Researcher: The target is integration host factor, a bacterial DNA-binding protein. Its sequence, possibly a single domain, is: MTAATTIAPAPQHLRALARANEVRLARAELKRQVADGEISAAHVVLECPWEAASMTVSDLLTSQRRWGTTRCRKLLASIPMSENKTIGSMTERQRTALSNLLRDPTA

The starting design is a 91-residue minibinder: NRKELRKLLYELMDQRDKYTKYEIIDLAAQNGYISKKNAEYIKSNLKSFLSEFKKYAEELEEEEGEEGGEEATEDDAYIYLFELIIAMAPQ

Computed backbone of the complex, before any changes:
Amino acid sequence: MTAATTIAPAPQHLRALARANEVRLARAELKRQVADGEISAAHVVLECPWEAASMTVSDLLTSQRRWGTTRCRKLLASIPMSENKTIGSMTERQRTALSNLLRDPTA
Amino acid sequence: NRKELRKLLYELMDQRDKYTKYEIIDLAAQNGYISKKNAEYIKSNLKSFLSEFKKYAEELEEEEGEEGGEEATEDDAYIYLFELIIAMAPQ
């Protein structure tokens, strides 16, 4: 009888490839959850789940219903914060400032 | 640790128009997160790794169609680079 097949661990670059694809797919699902109101953008900014960390802040904000690029730019200019800022690079002060603005309906 | 490394990498991603992917690898090594040997390994293979990533992403998009979600972008190439660096950081 032949010996059982042993599955070797994937090389590090293939594990990184799979992980990067997991991030891309999870990011797409997070955007859907934000659009559907299942999770708030303020919550994403504060908690910074692993799939959000590489998102730009503009990608997150424009995932919300009724948020286009004009509204996004106006909000970010008021902080100020760059549209290219990643969620994962925010300081705690930036997270608090942005999340408070996102929770304020008059903004 | 890996949390600190990820934060550095996202800060560099904020400035991706100023840094090449090779420079990002070197900065990870200069800050002590990966060895010089591992940094040279990634750099020597970077074109091949990025080509493989593009092929994989294109094949997945073709198989999944519109249900496969978003098309891979240049930002996803940076995310892949970050995962390469993190995979080679010591535990």
């Amino acid at each position: 009888m032949t010996a059982a097949t042993t599955i070797a661990p994937a090389p590090q670059h293939l594990r990184a490839l799979a992980r990067a694809n997991e991030v891309r797919l999870a990011r797409a699902e997070l955007k859907r959850q934000v659009a559907d109101g299942e999770i708030s953008a303020a919550h994403v900014v504060l908690e910074c789940p692993w799939e959000a960390a590489s998102m730009t802040v503009s990608d997150l904000l424009t995932s919300q219903r009724r948020w286009g690029t004009t509204r996004c730019r106006k909000l970010l200019a008021s902080i100020p914060m760059s549209e290219n800022k990643t969620i994962g690079s925010m300081t705690e002060r930036q997270r608090t400032a942005l999340s408070n603005l996102l929770r304020d309906p008059t903004a | 640790n890996r949390k600190e490394l990820r934060k550095l990498l996202y800060e560099l991603m904020d400035q991706r128009d100023k840094y090449t992917k090779y420079e990002i690898i070197d900065l990870a090594a200069q800050n002590g997160y990966i060895s010089k040997k591992n940094a040279e390994y990634i750099k020597s293979n970077l074109k091949s790794f990025l080509s493989e990533f593009k092929k994989y992403a294109e094949e997945l998009e073709e198989e999944e169609g519109e249900e496969g979600g978003e098309e891979a972008t240049e930002d996803d190439a940076y995310i892949y680079l970050f995962e390469l660096i993190i995979a080679m950081a010591p535990q």

Where does it sit?

Modeller: Binder helices 3 and 4 lie along an arginine-rich helical stretch of the target, from Gln12 to Arg27. Binder helix 1 meets a second patch, around target Ala53, Ser54 and Asn84 to Ser89. All structures and binding changes here are computed predictions, not measurements.

Researcher: Should D14S+A57V bind worse than the starting design?

Modeller: No, it is predicted to bind better. In helix 1, Ser14 gives up the aspartate's salt bridge to target Lys85 but keeps the hydrogen bonds to target Thr86 and Ser89, while binder Glu11 takes over the bridge. In helix 3, Val57 rests against target Arg24, which alanine hardly reaches. Either replacement could be responsible. This variant becomes the parent sequence, the design on which further replacements are made.

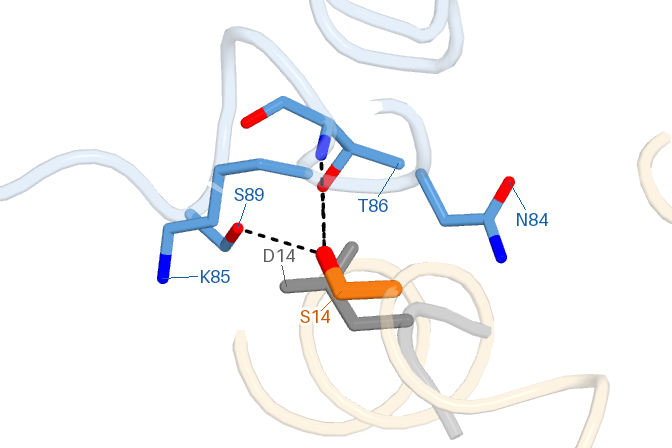
D14S, with the old side chain gray, the new one orange, and target Asn84, Lys85, Thr86 and Ser89 blue. These views use one predicted model apiece and draw its polar contacts as dashes; the discussion ignores those that don't recur across predictions.

Researcher: Does E11D+E52A make the binder stick better?

Modeller: No, predicted binding stays roughly level, so the parent sequence stands. The shorter Asp11 loses the salt bridge to target Lys85. Ala52 in helix 3 loses a hydrogen bond to target His13 and most of the contact with target Leu17. Neither glutamate seems essential.

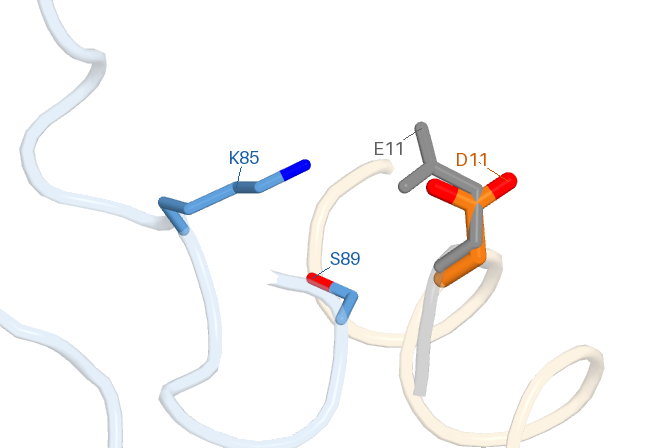
E11D beside target Lys85 and Ser89.

Researcher: Is it true that Y10W+F53A leaves binding unaffected?

Modeller: No, binding is expected to drop. Binder Trp10 keeps the tyrosine's contacts with target Ala53, Ser54, Thr86 and Gly88. Binder Ala53, however, lacks the ring that covers target Leu17 and Ala20. That lost hydrophobic packing is the likelier cause, though it is not isolated.

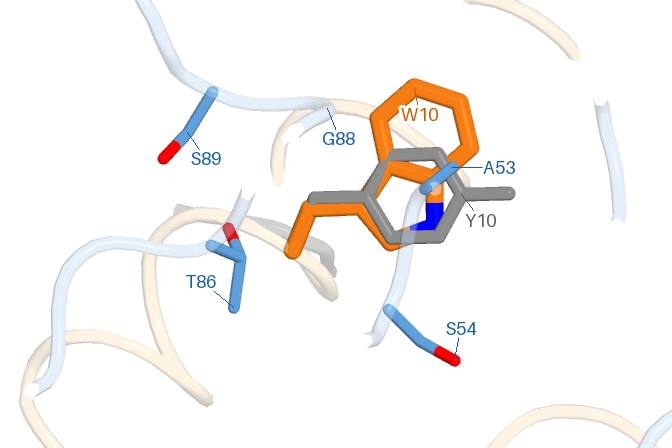
Y10W among target Ala53, Ser54, Thr86, Gly88 and Ser89.

Researcher: Should E11N+S14V+L60F+D75T bind worse than the parent sequence?

Modeller: Yes, far worse in the predictions. Val14 has no hydroxyl to bond with target Thr86 and Ser89, and binder Tyr10 and Met13 also lose their hold on that threonine. Asn11 drops the bridge to target Lys85. Phe60 gains packing with target Leu25, and Thr75 removes a negative charge near target Asp59, but these apparently cannot offset the disruption along helix 1.

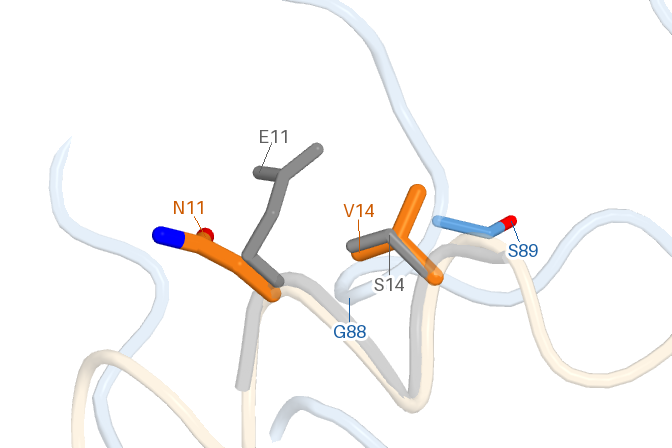
S14V+E11N near target Gly88 and Ser89, with the old binder laid onto the new pose.

Researcher: Does M13N+S14W+E52L+E61R improve binding?

Modeller: No, it makes modelled binding worse. Trp14 lies against target Asn84 and Lys85 but forfeits the serine's hydrogen bonds, and reversing the charge at binder position 61 removes a salt bridge to target Arg24. Asn13 adds a hydrogen bond to the backbone of target Ser54, and Leu52 keeps contact with target Leu17 while losing target His13. The lost polar contacts probably outweigh the gains.

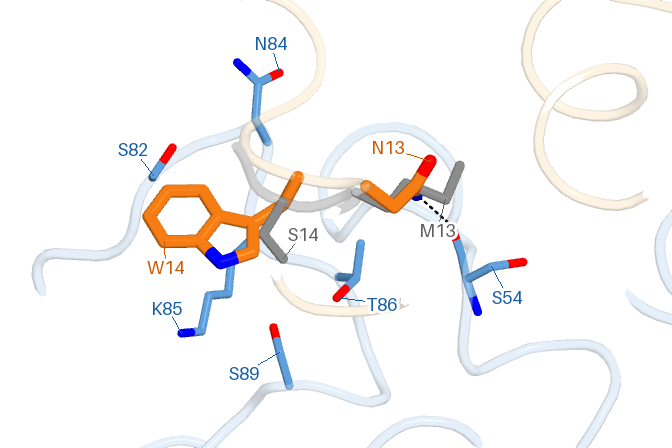
S14W+M13N with target Ser54, Asn84, Lys85, Thr86 and Ser89.

Researcher: Would E11R+I79T leave binding unchanged?

Modeller: Yes, essentially unchanged by prediction, and the parent sequence stays. Arg11 cannot pair with target Lys85. In helix 4, Thr79 retains the isoleucine's packing against target Ala20 and Val23 and adds hydrogen bonds to target Arg27 and Ser54, suggesting that a polar group fits here.

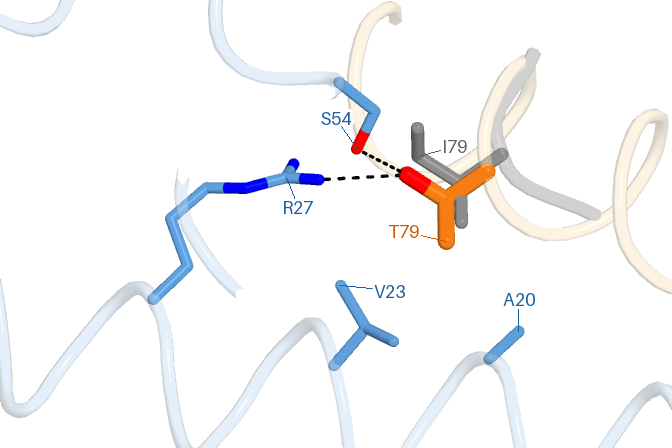
I79T with target Ala20, Val23, Arg27 and Ser54.

Researcher: Should I79D+A87E bind more weakly than the parent sequence?

Modeller: No, it is predicted to bind more strongly. Asp79 gives up contact with target Ala20 but forms a salt bridge to target Arg27 and a hydrogen bond to target Ser54. Glu87 keeps its backbone bond to target Gln12 and reaches target Arg15 for another bridge. Both acids complement the basic target helix, a plausible reason for the gain, and both join the parent sequence.

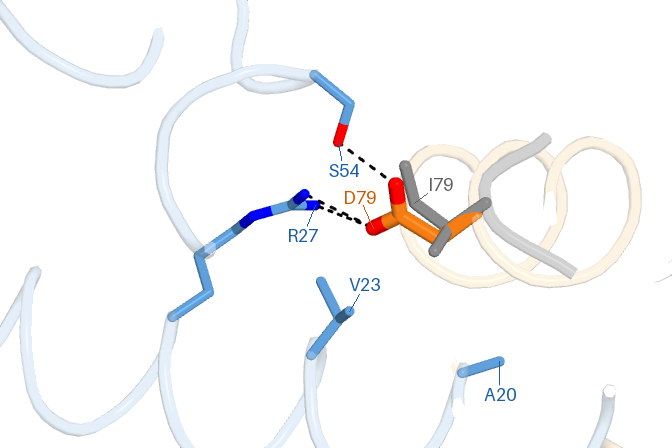
I79D with target Ala20, Val23, Arg27 and Ser54.

Researcher: Does R16Y+Y80N tighten binding?

Modeller: No, computed binding is far worse, and the binder cannot be placed reliably. In the parent sequence, Tyr80 covers target Ala16, Leu17 and Ala20 and bonds to the backbone of target His13, while the binder's loop residue Arg16 only grazes the target. Without a dependable structure, the contacts cannot say which replacement does the harm.

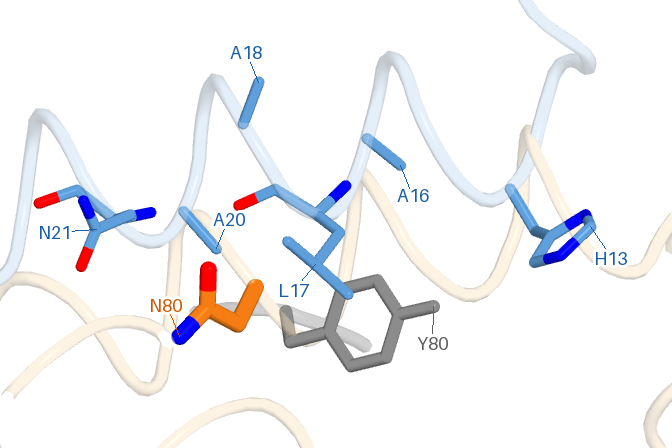
Y80N laid onto the earlier design's pose, near target His13, Ala16, Leu17 and Ala20.

Researcher: Is binding unaffected by E83I+M88H?

Modeller: No, it is predicted to fall. Ile83 in helix 4 still touches target Ala16, Arg19 and Ala20 but cannot form the glutamate's salt bridge to that arginine. His88 stays against target Gln12 and adds a hydrogen bond to it. The missing charge pair is the more likely cause.

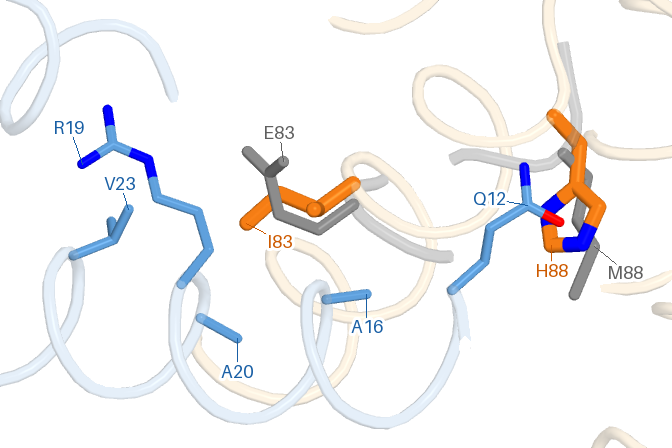
E83I+M88H with target Gln12, Ala16, Arg19 and Ala20.

Researcher: Should D17E+E52F+D76Q+E83D bind worse than the parent sequence?

Modeller: Yes, the predicted loss is large. Asp83 keeps the charge but loses the bridge to target Arg19, presumably because it is shorter. Binder Tyr80 also loses its bond to target His13. Phe52 and Gln76 preserve packing with target Leu17 and Arg24 respectively, and Glu17 gains a hydrogen bond to target Asn84. These contacts only partly explain so large a drop.

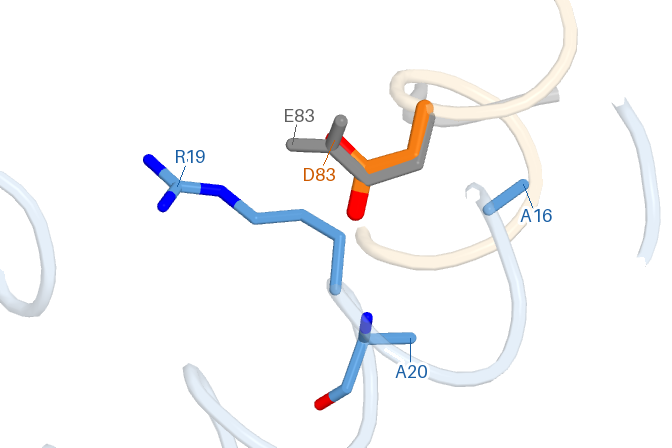
E83D beside target Ala16, Arg19 and Ala20.

Researcher: Does F49L+E83K help the binder stick?

Modeller: No, it weakens predicted binding. Leu49 touches target His13 as the phenylalanine does. Lys83 puts a positive charge beside target Arg19 in place of a salt bridge, and binder Asp79 loses its bridge to target Arg27. This again points to binder Glu83, although it is not replaced alone.

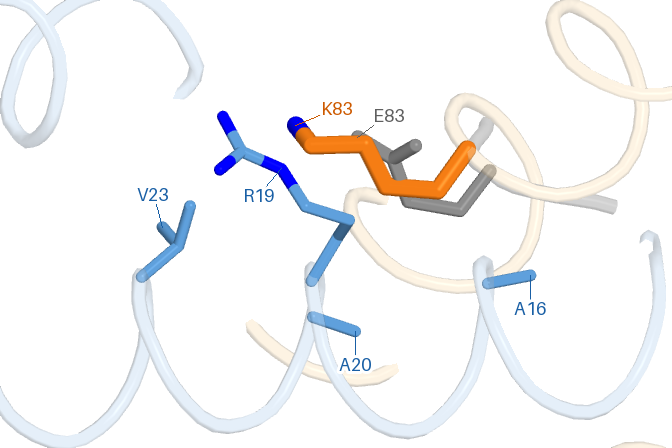
E83K beside target Ala16, Arg19, Ala20 and Val23.

Researcher: Is it true that E11S+M88Y makes no difference to binding?

Modeller: Yes, essentially none is predicted, so neither is carried forward. Binder Glu11 now only brushes target Thr86 and Ser89, and serine does likewise. Tyr88 rests on target Gln12 just as methionine does, so both positions look permissive.

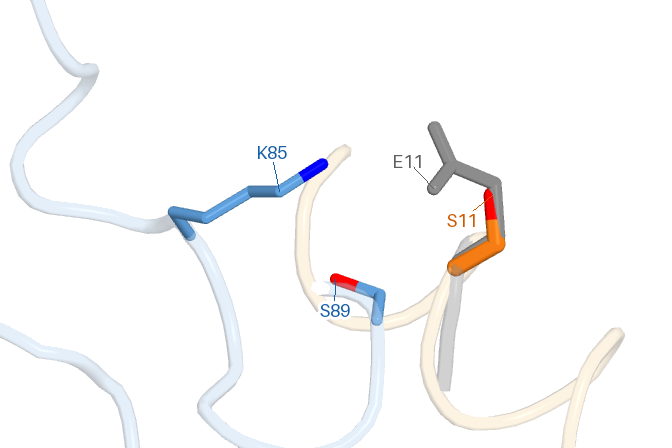
E11S near target Lys85 and Ser89.

Researcher: Should Y41F+Y80E bind worse than the parent sequence?

Modeller: No, it is expected to bind about as well, and the parent sequence is retained. Binder position 41 has little target contact to lose. Glu80 gives up the ring's contacts with target His13, Ala16 and Ala20, but touches target Leu17 and bonds to its backbone. An aromatic ring therefore seems unnecessary here.

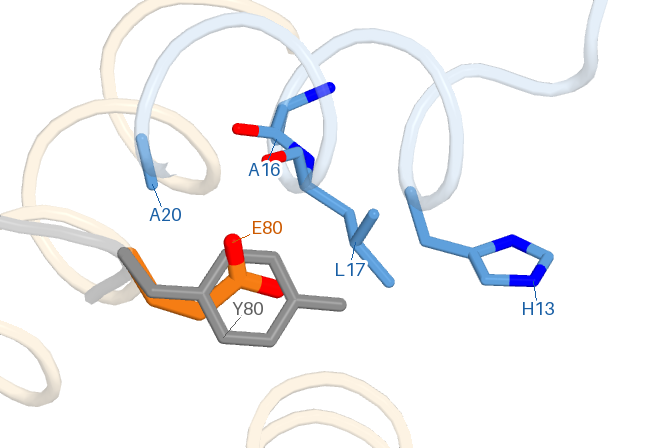
Y80E with target His13, Ala16, Leu17 and Ala20.

Researcher: Does S14H+Y80D strengthen binding?

Modeller: No, predicted binding is much weaker, with no trustworthy arrangement of the complex. Histidine may be too bulky where binder Ser14 bonds to target Thr86 and Ser89, consistent with the tryptophan variant. Asp80 may contribute too, since the variant carrying the similarly shaped Asn80 also fares badly.

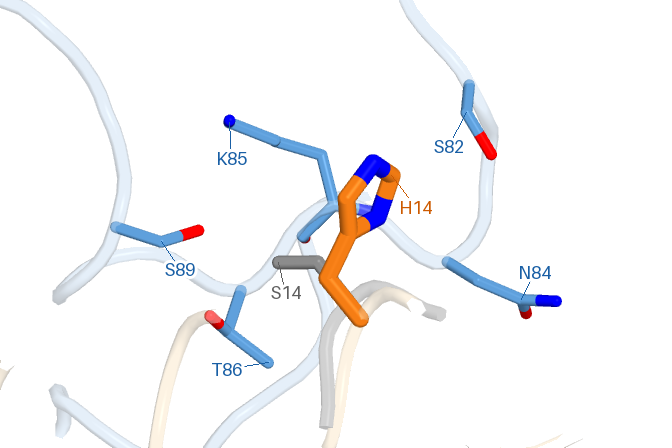
S14H among target Ser82, Asn84, Lys85, Thr86 and Ser89.

Researcher: Would K7Q+F53Y+Y56L+Y80V leave binding where it is?

Modeller: No, binding is predicted to rise. Binder Tyr53 keeps the ring against target Leu17 and Ala20, bonds to that alanine's backbone and reaches target Asn21. Gln7 bonds to the backbone of target Gly88, whereas the lysine has no stable contact. The smaller Leu56 and Val80 give up contacts, although Val80 still meets target Leu17. The new hydrogen bonds may outweigh those losses, but no single replacement can be credited. All four enter the parent sequence.

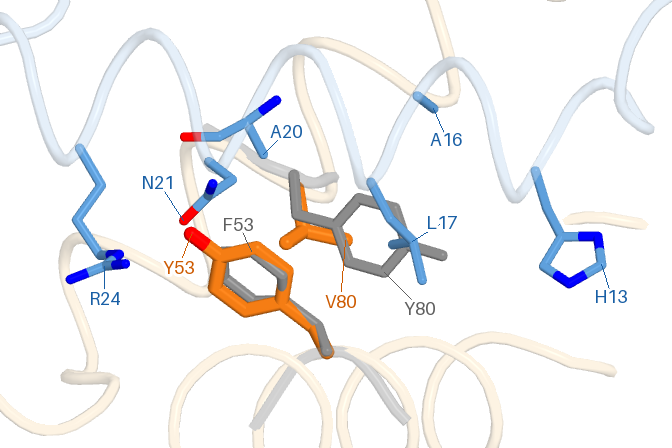
F53Y+Y80V with target His13, Ala16, Leu17, Ala20, Asn21 and Arg24.

Researcher: Should S14Y+Y41K+D76W+E87Y bind worse than this parent sequence?

Modeller: Yes, far worse by prediction, and its placement is too uncertain to read contacts from. Tyr14 puts a large ring in the serine's hydrogen-bonding site, Tyr87 removes the charge that pairs with target Arg15 and Arg19, and Trp76 replaces an acid beside target Arg24. Any of these could hurt, while Lys41 replaces a residue that only skims target His13.

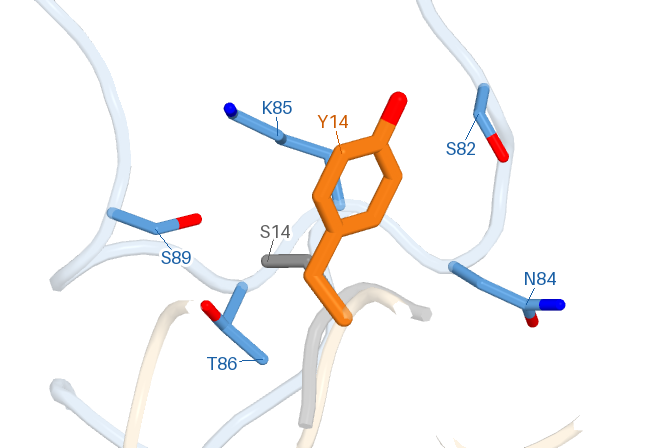
S14Y among target Ser82, Asn84, Lys85, Thr86 and Ser89.

Researcher: Does F49Y+M88K make the binder hold on better?

Modeller: No, modelled binding stays about where it is, and so does the parent sequence. Tyr49 preserves the ring contact with target His13. Lys88 remains against target Gln12 and adds a hydrogen bond, with no evident benefit.

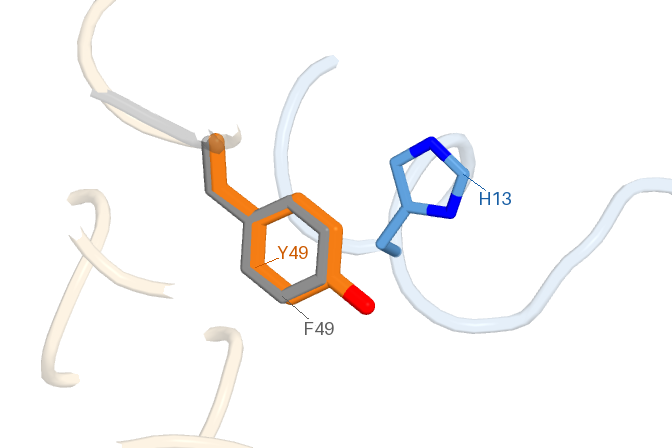
F49Y beside target His13.

Researcher: Is it true that Y10Q+E52Q has no effect on binding?

Modeller: No, predicted binding drops. Gln10 keeps the backbone bond to target Thr86 and contact with target Ala53 and Gly88, but no longer covers target Ser54 and Ser89. Binder Asp79 loses its bond to target Ser54, and Gln52 loses the one to target His13. Since alanine is tolerated at binder position 52 in an earlier variant, the missing ring is the likelier cause.

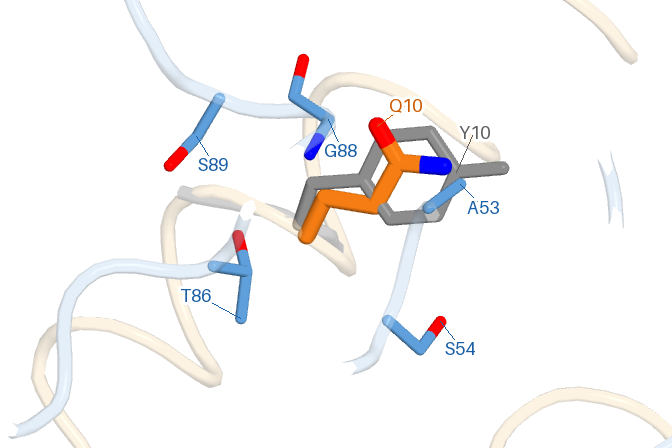
Y10Q among target Ala53, Ser54, Thr86, Gly88 and Ser89.

Researcher: Which design is best overall?

Modeller: The one carrying K7Q+D14S+F53Y+Y56L+A57V+I79D+Y80V+A87E. It is predicted to bind far better than the start, with a confidently modelled interface: NRKELRQLLYELMSQRDKYTKYEIIDLAAQNGYISKKNAEYIKSNLKSFLSEYKKLVEELEEEEGEEGGEEATEDDAYDVLFELIIEMAPQ

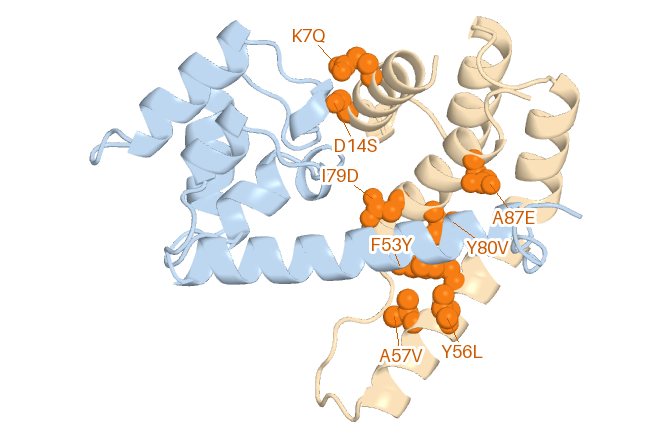
The final complex, with the target pale blue, the binder pale orange and side chains that differ from the start as orange spheres.

Researcher: What does this target want from a binder?

Modeller: The predictions favor acids along binder helix 4 facing the target's arginines: Asp79 for target Arg27, Glu83 for target Arg19, and Glu87 for target Arg15 and Arg19. They favor aromatic rings at binder position 10, over target Ala53, Ser54 and Gly88, and at binder position 53, over target Leu17 and Ala20. Binder position 14 suits a small hydrogen-bonding side chain such as serine, facing target Thr86 and Ser89. The best design also meets target Arg24 with binder Val57, Glu61 and Asp76.

Binder positions 11, 49, 52 and 88 appear more forgiving, and position 80 accepts glutamate or valine, though asparagine and aspartate remain suspect. The predictions argue against bulky or hydrophobic residues at binder position 14, removing the rings at 10 or 53, and shortening, neutralizing or reversing Glu83. Every variant combines replacements, so each of these preferences is an inference.